The target is a peptidoglycan-associated lipoprotein from Alphaproteobacteria: MLEKINGAKYWALIGAALLLSACANSNTGAVPETPTDPVVDTQEDVISQPTEDVTTEPMMEDPDTQSSLDAAADAALVYFGYDRYDLSSDARSGLQAQASWLQAHSSVKVTVEGHCDERGTREYNLALGDRRANSVKNYLVALGVDPSRIHTVSYGKERPVVTGTGESSWSMNRRGYTRVN

The starting design is a helical minibinder of 68 residues: SEEELRQTLMIFKMALERIPDSRKLGLSKSEIAAIIKRYGIPDYIVYMIVNMSNERLRRTIRIVEALL

In silico complex, binder last:
Amino acid sequence: MLEKINGAKYWALIGAALLLSACANSNTGAVPETPTDPVVDTQEDVISQPTEDVTTEPMMEDPDTQSSLDAAADAALVYFGYDRYDLSSDARSGLQAQASWLQAHSSVKVTVEGHCDERGTREYNLALGDRRANSVKNYLVALGVDPSRIHTVSYGKERPVVTGTGESSWSMNRRGYTRVN
Amino acid sequence: SEEELRQTLMIFKMALERIPDSRKLGLSKSEIAAIIKRYGIPDYIVYMIVNMSNERLRRTIRIVEALL
Repeated sequence: MLEKINGAKYWALIGAALLLSACANSNTGAVPETPTDPVVDTQEDVISQPTEDVTTEPMMEDPDTQSSLDAAADAALVYFGYDRYDLSSDARSGLQAQASWLQAHSSVKVTVEGHCDERGTREYNLALGDRRANSVKNYLVALGVDPSRIHTVSYGKERPVVTGTGESSWSMNRRGYTRVN
Repeated sequence: SEEELRQTLMIFKMALERIPDSRKLGLSKSEIAAIIKRYGIPDYIVYMIVNMSNERLRRTIRIVEALL
């Protein structure tokens, strides 16, 4: 039997609990404007490609731009503990360097990639990677970087930097990576 | 099973936490819904939680944490 079927019963229980709470609060049953937004909002938090600006295109594709960020900010990487998406003090220090670099290079846009180690389901790790990428974006924005310059994507466990079992491999895969667009 | 329930609750908690963060960044309700749908959460639950206040989201997060 597919694991999805078992997860479906837990989601049904969660949904029932939420409906009971909504009735108690007299909420109007909030059906969002679903059909309108996916068309307008084509992956703003995933990947942005500035293909129409010739000046931006050389800077965005230049390996020296990414190398400059990497040199300023520890390879543009921050790391996370197992099952966590909060930023350590080391991660926050690294992100201060990234933010300073981004403010010195005001035309540059970046994508923060969230990554996980191999443990857990694909869906769980997609969610965890998104939370990691969003934690990084939130901190950079708090440091003064314009949110429109920062996109996020989660690769879950699908793009390990090191394959293998054990903490030495897993710790390297639990990362946020800031890629110059 | 217990692990399946734990994973479901953890995904749910992460989705609940994503919403206030996304509101702070100025994302629209539909942009937020699109993000958390990628977590594999059924659409009807997504739409219920993206319409919750931040206070109700925090209360719901505390309940989920108590179950974990």

The site has two parts. An N-terminal target helix presents the hydrophobic side chains of Y10, W11, I14, L18 and L19. A later target helix runs from Y124 and A127 to the polar D130, R131 and N134, with D83 and Y85 on a nearby loop. Binder helix 1 spans both parts, helix 2 meets the later helix, and helix 3 meets the N-terminal one. All structures and outcomes here are a model's predictions, plausible but untested by experiment.

The first variant combines Y39W, I45V and M48Q, and is a far poorer predicted binder than the starting design, which serves as the reference. In the reference, binder Y39 hydrogen-bonds to target D130, while binder I45 and M48 cover the target helix from W11 to L19. The model cannot place the variant reliably, so the loss cannot be traced to any one contact.

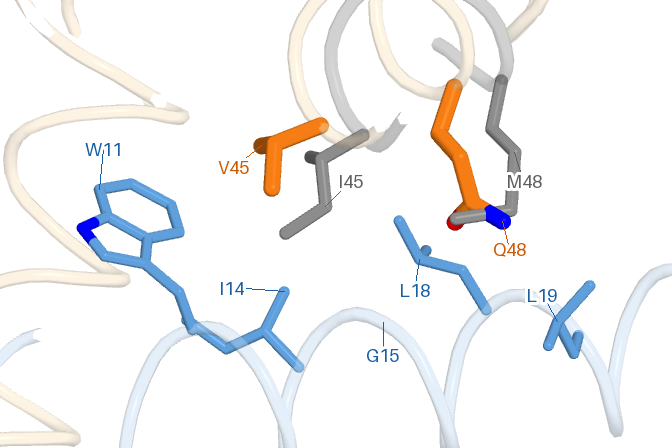
I45V and M48Q, overlaid on the reference pose near target W11, I14, L18 and L19, with old side chains gray, new ones orange and target residues blue. These views use one predicted model apiece and draw its polar contacts as dashes; a bond that most other predictions lack is treated as absent in the text.

With E4R, E17L and K29D, the design comes out behind in the prediction. Binder position 4 trades a hydrogen bond to target N6 for a salt bridge to target E3, and the pose shifts. Leucine at 17 cannot keep the glutamate's hydrogen bond to target Y85 and only grazes that residue. This loss may outweigh the new salt bridge; position 29 has no lasting contact in either form.

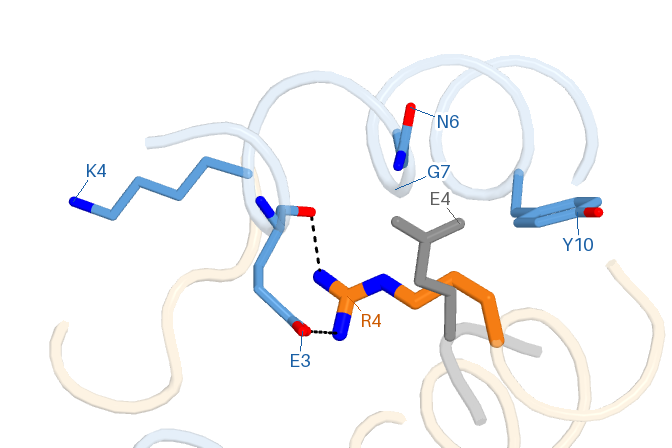
E4R beside target E3, N6, G7 and Y10.

The combination of R6T, T8L and I35W is predicted to be very harmful. No dependable pose emerges. Threonine cannot replace the salt bridge from binder R6 to target D83, and leucine may crowd the spot where binder T8 meets target Y10 and W11. Position 35, only just in reach of target D130, also gains bulk.

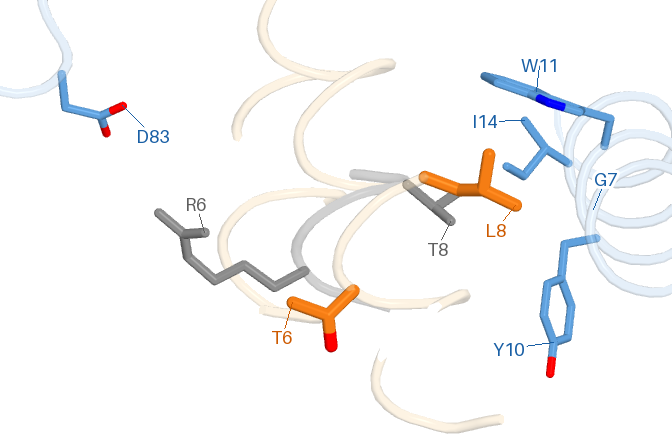
T8L and R6T with target Y10, W11, I14 and D83.

S1N, M14L and E31H together come out far behind in the prediction. Binder M14 normally nestles among target Y85, Y124, A127, L128 and R131, a pocket that may suit flexible methionine better than branched leucine. Binder S1 bonds to target Y10 through the backbone, and binder E31 lies near the like-charged target E44. Position 14 is the natural suspect, but the variant has no trustworthy pose to check.

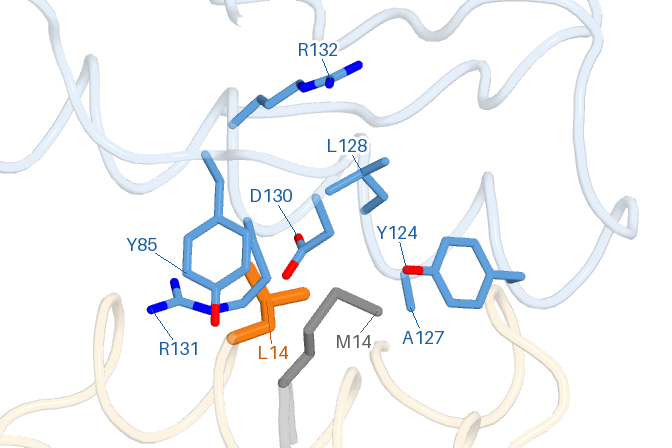
M14L, overlaid on the reference pose among target Y85, Y124, A127, L128 and R131.

Alone, I45V gives a poorer predicted binder. Isoleucine reaches target W11, I14 and G15, whereas valine, one carbon smaller, keeps only W11. Binder R18 also loses its packing against target D130, and a new hydrogen bond from binder Y44 to the backbone of target A12 does not compensate. This hydrophobic surface appears to need the longer side chain.

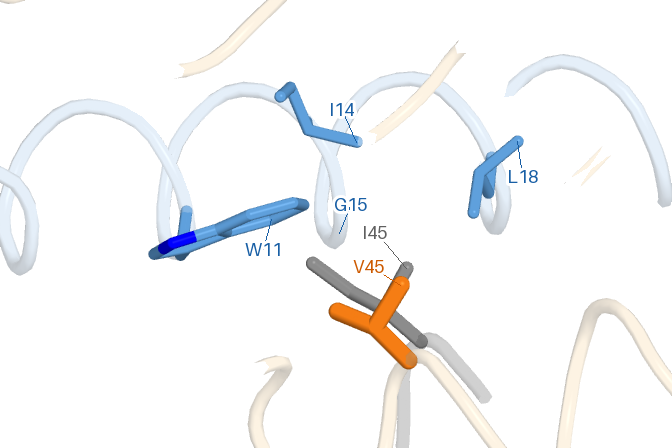
I45V against target W11, I14, G15 and L18.

The single mutation E4K is predicted to be harmless, though no help, and the reference stays. Lysine gives up the hydrogen bond to target N6 and merely brushes target E3, N6 and Y10, while binder I11 gains contact with target E123. Tolerance of a charge reversal suggests that the glutamate contributes little.

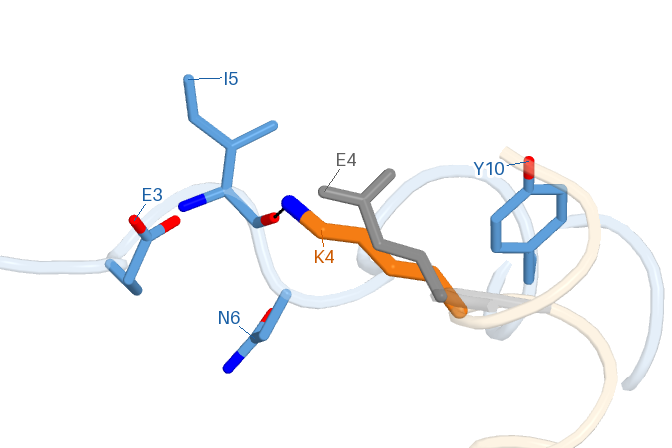
E4K near target E3, N6 and Y10.

A variant carrying Q7E, L25Q and Y39W comes out ahead in the prediction and becomes the reference. Binder E7 stays against target Y124 and adds a hydrogen bond to target T121. Binder Q25 leaves target V141 but hydrogen-bonds to target N134 and N138, amide pairing with amide. Binder W39 loses the tyrosine's hydrogen bond to target D130, yet its broader ring covers target L126 as well as A127 and D130. Together these gains seem to outweigh the losses, which include the packing of binder R18 against target R131, but this comparison cannot divide the credit.

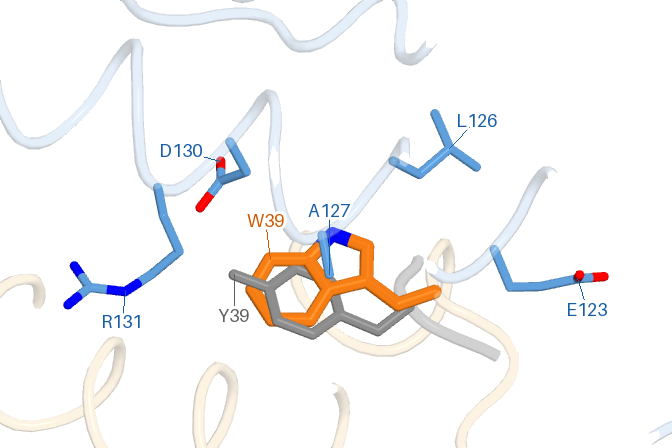
Y39W beside target L126, A127 and D130.

Adding E4R, G40L and M48I to this new reference makes a much poorer predicted binder. The model finds no convincing arrangement for it. In the reference, binder E4 rests on target Y10, binder M48 on target L18 and L19, and binder G40 sits in a loop at the fringe of target W11 and E123. A strained loop or an ill-fitting branched side chain at 48 could each contribute.

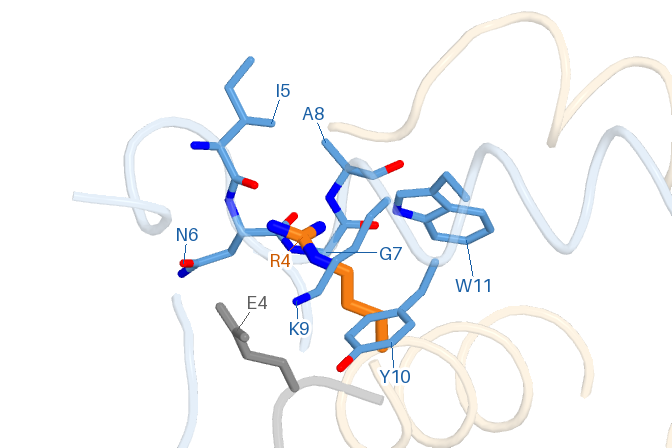
E4R, overlaid on the reference pose near target N6, G7 and Y10.

K13R, R38L and M48F are jointly predicted to be very harmful. Binder K13 only skims target Y85, as binder R38 does target L126 and S154, so the firmest contact affected is that of binder M48 with target L18 and L19. A rigid ring may fit there badly, although without a reliable pose this remains a guess.

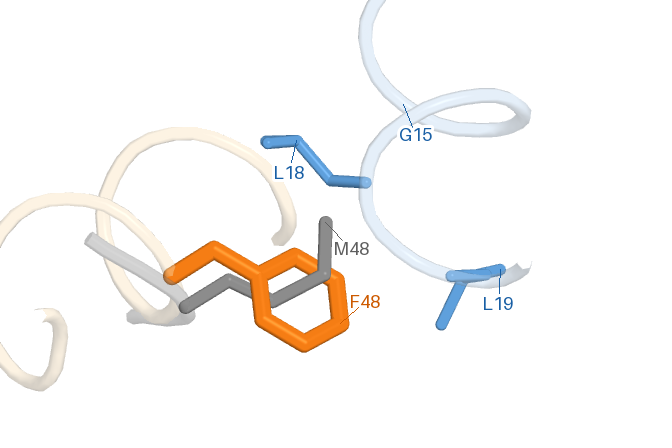
M48F, overlaid on the reference pose beside target G15, L18 and L19.

G40V by itself comes out far behind in the prediction. The glycine hardly contacts target W11 and E123, yet replacing it leaves the binder's placement uncertain. Glycine permits backbone angles and close approaches that other residues do not, so the loop after helix 2 probably needs its flexibility or its small size. The same reasoning could explain the variant containing G40L.

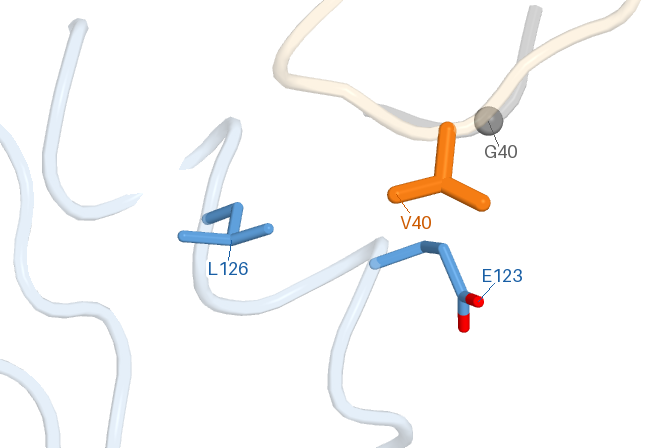
G40V, overlaid on the reference pose near target E123 and L126.

The mutation P20L is predicted to be helpful, and is carried forward in the reference. Neither residue makes steady contact with the target. Binder R18 even loses a hydrogen bond to target N134, and binder Q25 its packing against target K137, so contacts do not explain the gain. Proline lacks the backbone NH used in helical hydrogen bonding, and leucine may simply steady helix 1.

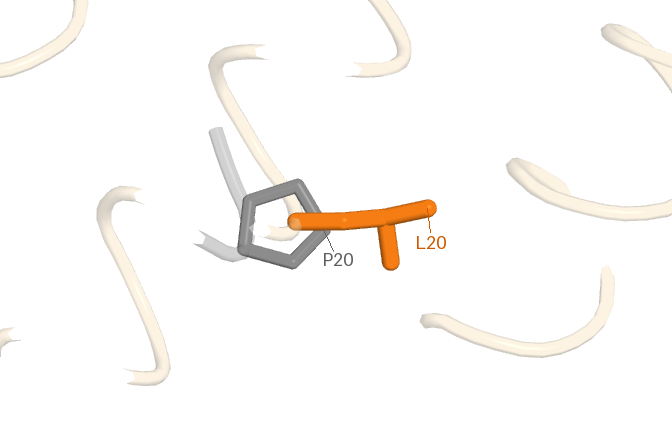
P20L in the binder, with no target residue close enough to draw.

Introducing E17L, S30P and P42L yields a poorer predicted binder. Binder E17 offers a hydrogen bond to target Y85 and a salt bridge to target R131; leucine only leans on R131. Position 42 still meets target W11, and position 30 stays off the interface. As the pose shifts, binder R18 gains hydrogen bonds to target N134 and T152, but binder I45 slips off target I14. Both variants containing E17L fall behind, which points to the glutamate without isolating it.

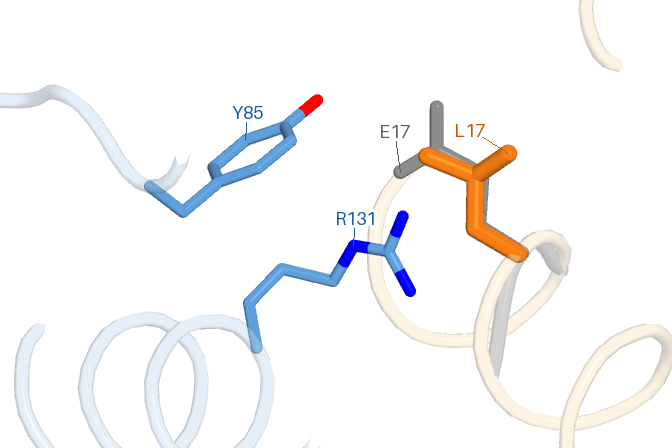
E17L with target Y85 and R131, the old binder overlaid on the new pose.

The variant with M14V, S30Y and K37M comes out far behind in the prediction. Valine at 14 retains target A127 and R131 but no longer reaches Y85, Y124 or L128. The binder moves, and its Q25 loses the hydrogen bonds to target N134 and N138. Since positions 30 and 37 have no regular target contact, an underfilled pocket is the likeliest cause.

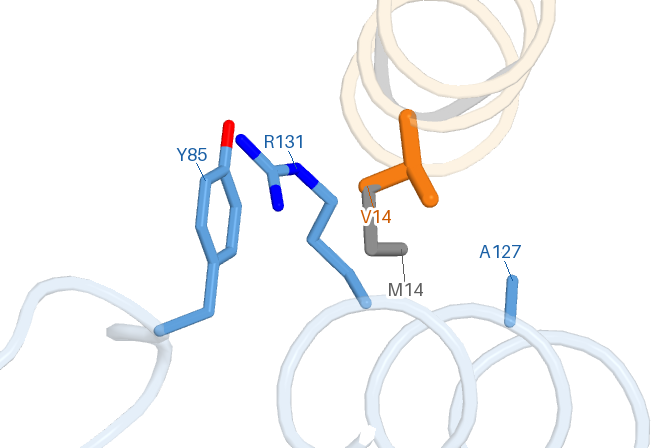
M14V with target Y85, A127 and R131, the old binder overlaid on the new pose.

The reversion W39Y is predicted to be harmful. Tyrosine recovers its hydrogen bond to target D130 but loses target L126, and the pose shifts. Even new hydrogen bonds from binder R18 to target N134 and T152 do not make up the difference. This variant isolates a benefit of tryptophan, probably its wider nonpolar coverage.

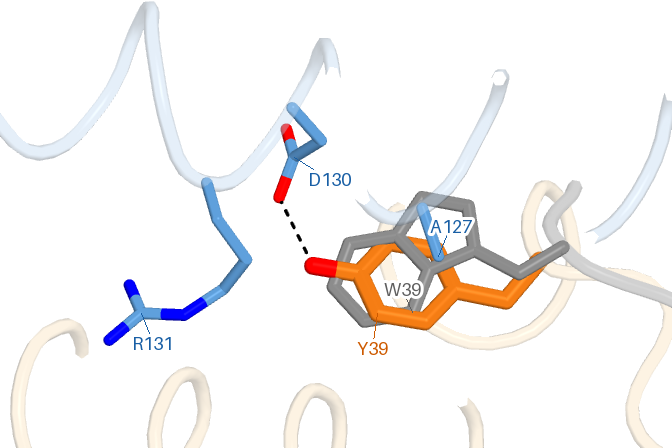
W39Y with target A127, D130 and R131, the old binder overlaid on the new pose.

On its own, M48Q comes out level in the prediction and is not retained. Glutamine lies against target L18 and L19 as methionine does, and binder Y44 gains a hydrogen bond to the backbone of target A12. Length and flexibility may matter more here than hydrophobicity, which would also fit the results for the combinations containing M48I and M48F.

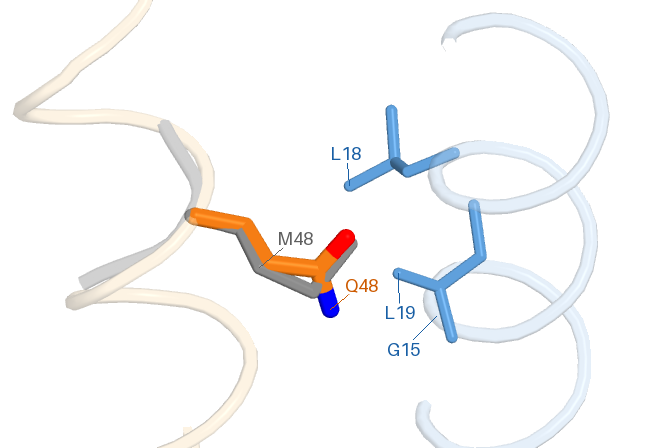
M48Q with target G15, L18 and L19, the old binder overlaid on the new pose.

The best design carries Q7E, P20L, L25Q and Y39W, and is a far better predicted binder than the start, with a confidently modelled interface: SEEELRETLMIFKMALERILDSRKQGLSKSEIAAIIKRWGIPDYIVYMIVNMSNERLRRTIRIVEALL

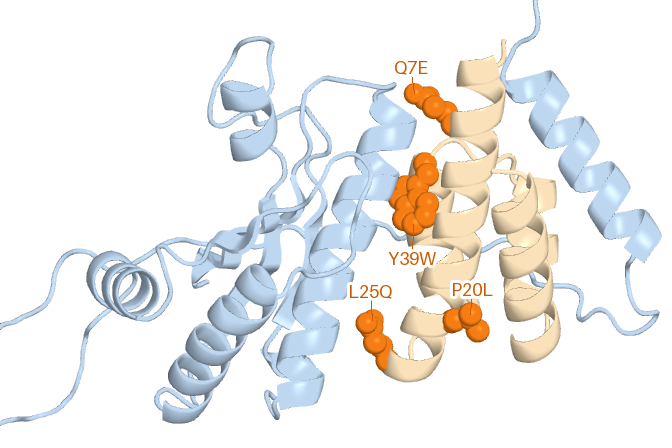
The final complex, with the target pale blue, the binder pale orange and side chains that differ from the start as orange spheres.

Against this target, the predictions favor nonpolar side chains with enough reach: tryptophan at binder position 39 over target L126 and A127, isoleucine at 45 against target W11 and I14, and probably methionine at 14 between target Y85 and Y124. Binder I11 and F12, never varied, add to the packing around target W11. Among polar contacts, on evidence from combined mutations only, they favor glutamate at 7 for target T121, glutamate at 17 for target Y85 and R131, and glutamine at 25 for target N134 and N138.

Within the binder, the predictions favor glycine at 40 and leucine over proline at 20, and they tolerate lysine at 4 and glutamine at 48. They argue against shortening 14 or 45, removing the carboxylate at 17, putting a branched side chain at 40, and trading the broad ring at 39 for a hydrogen bond.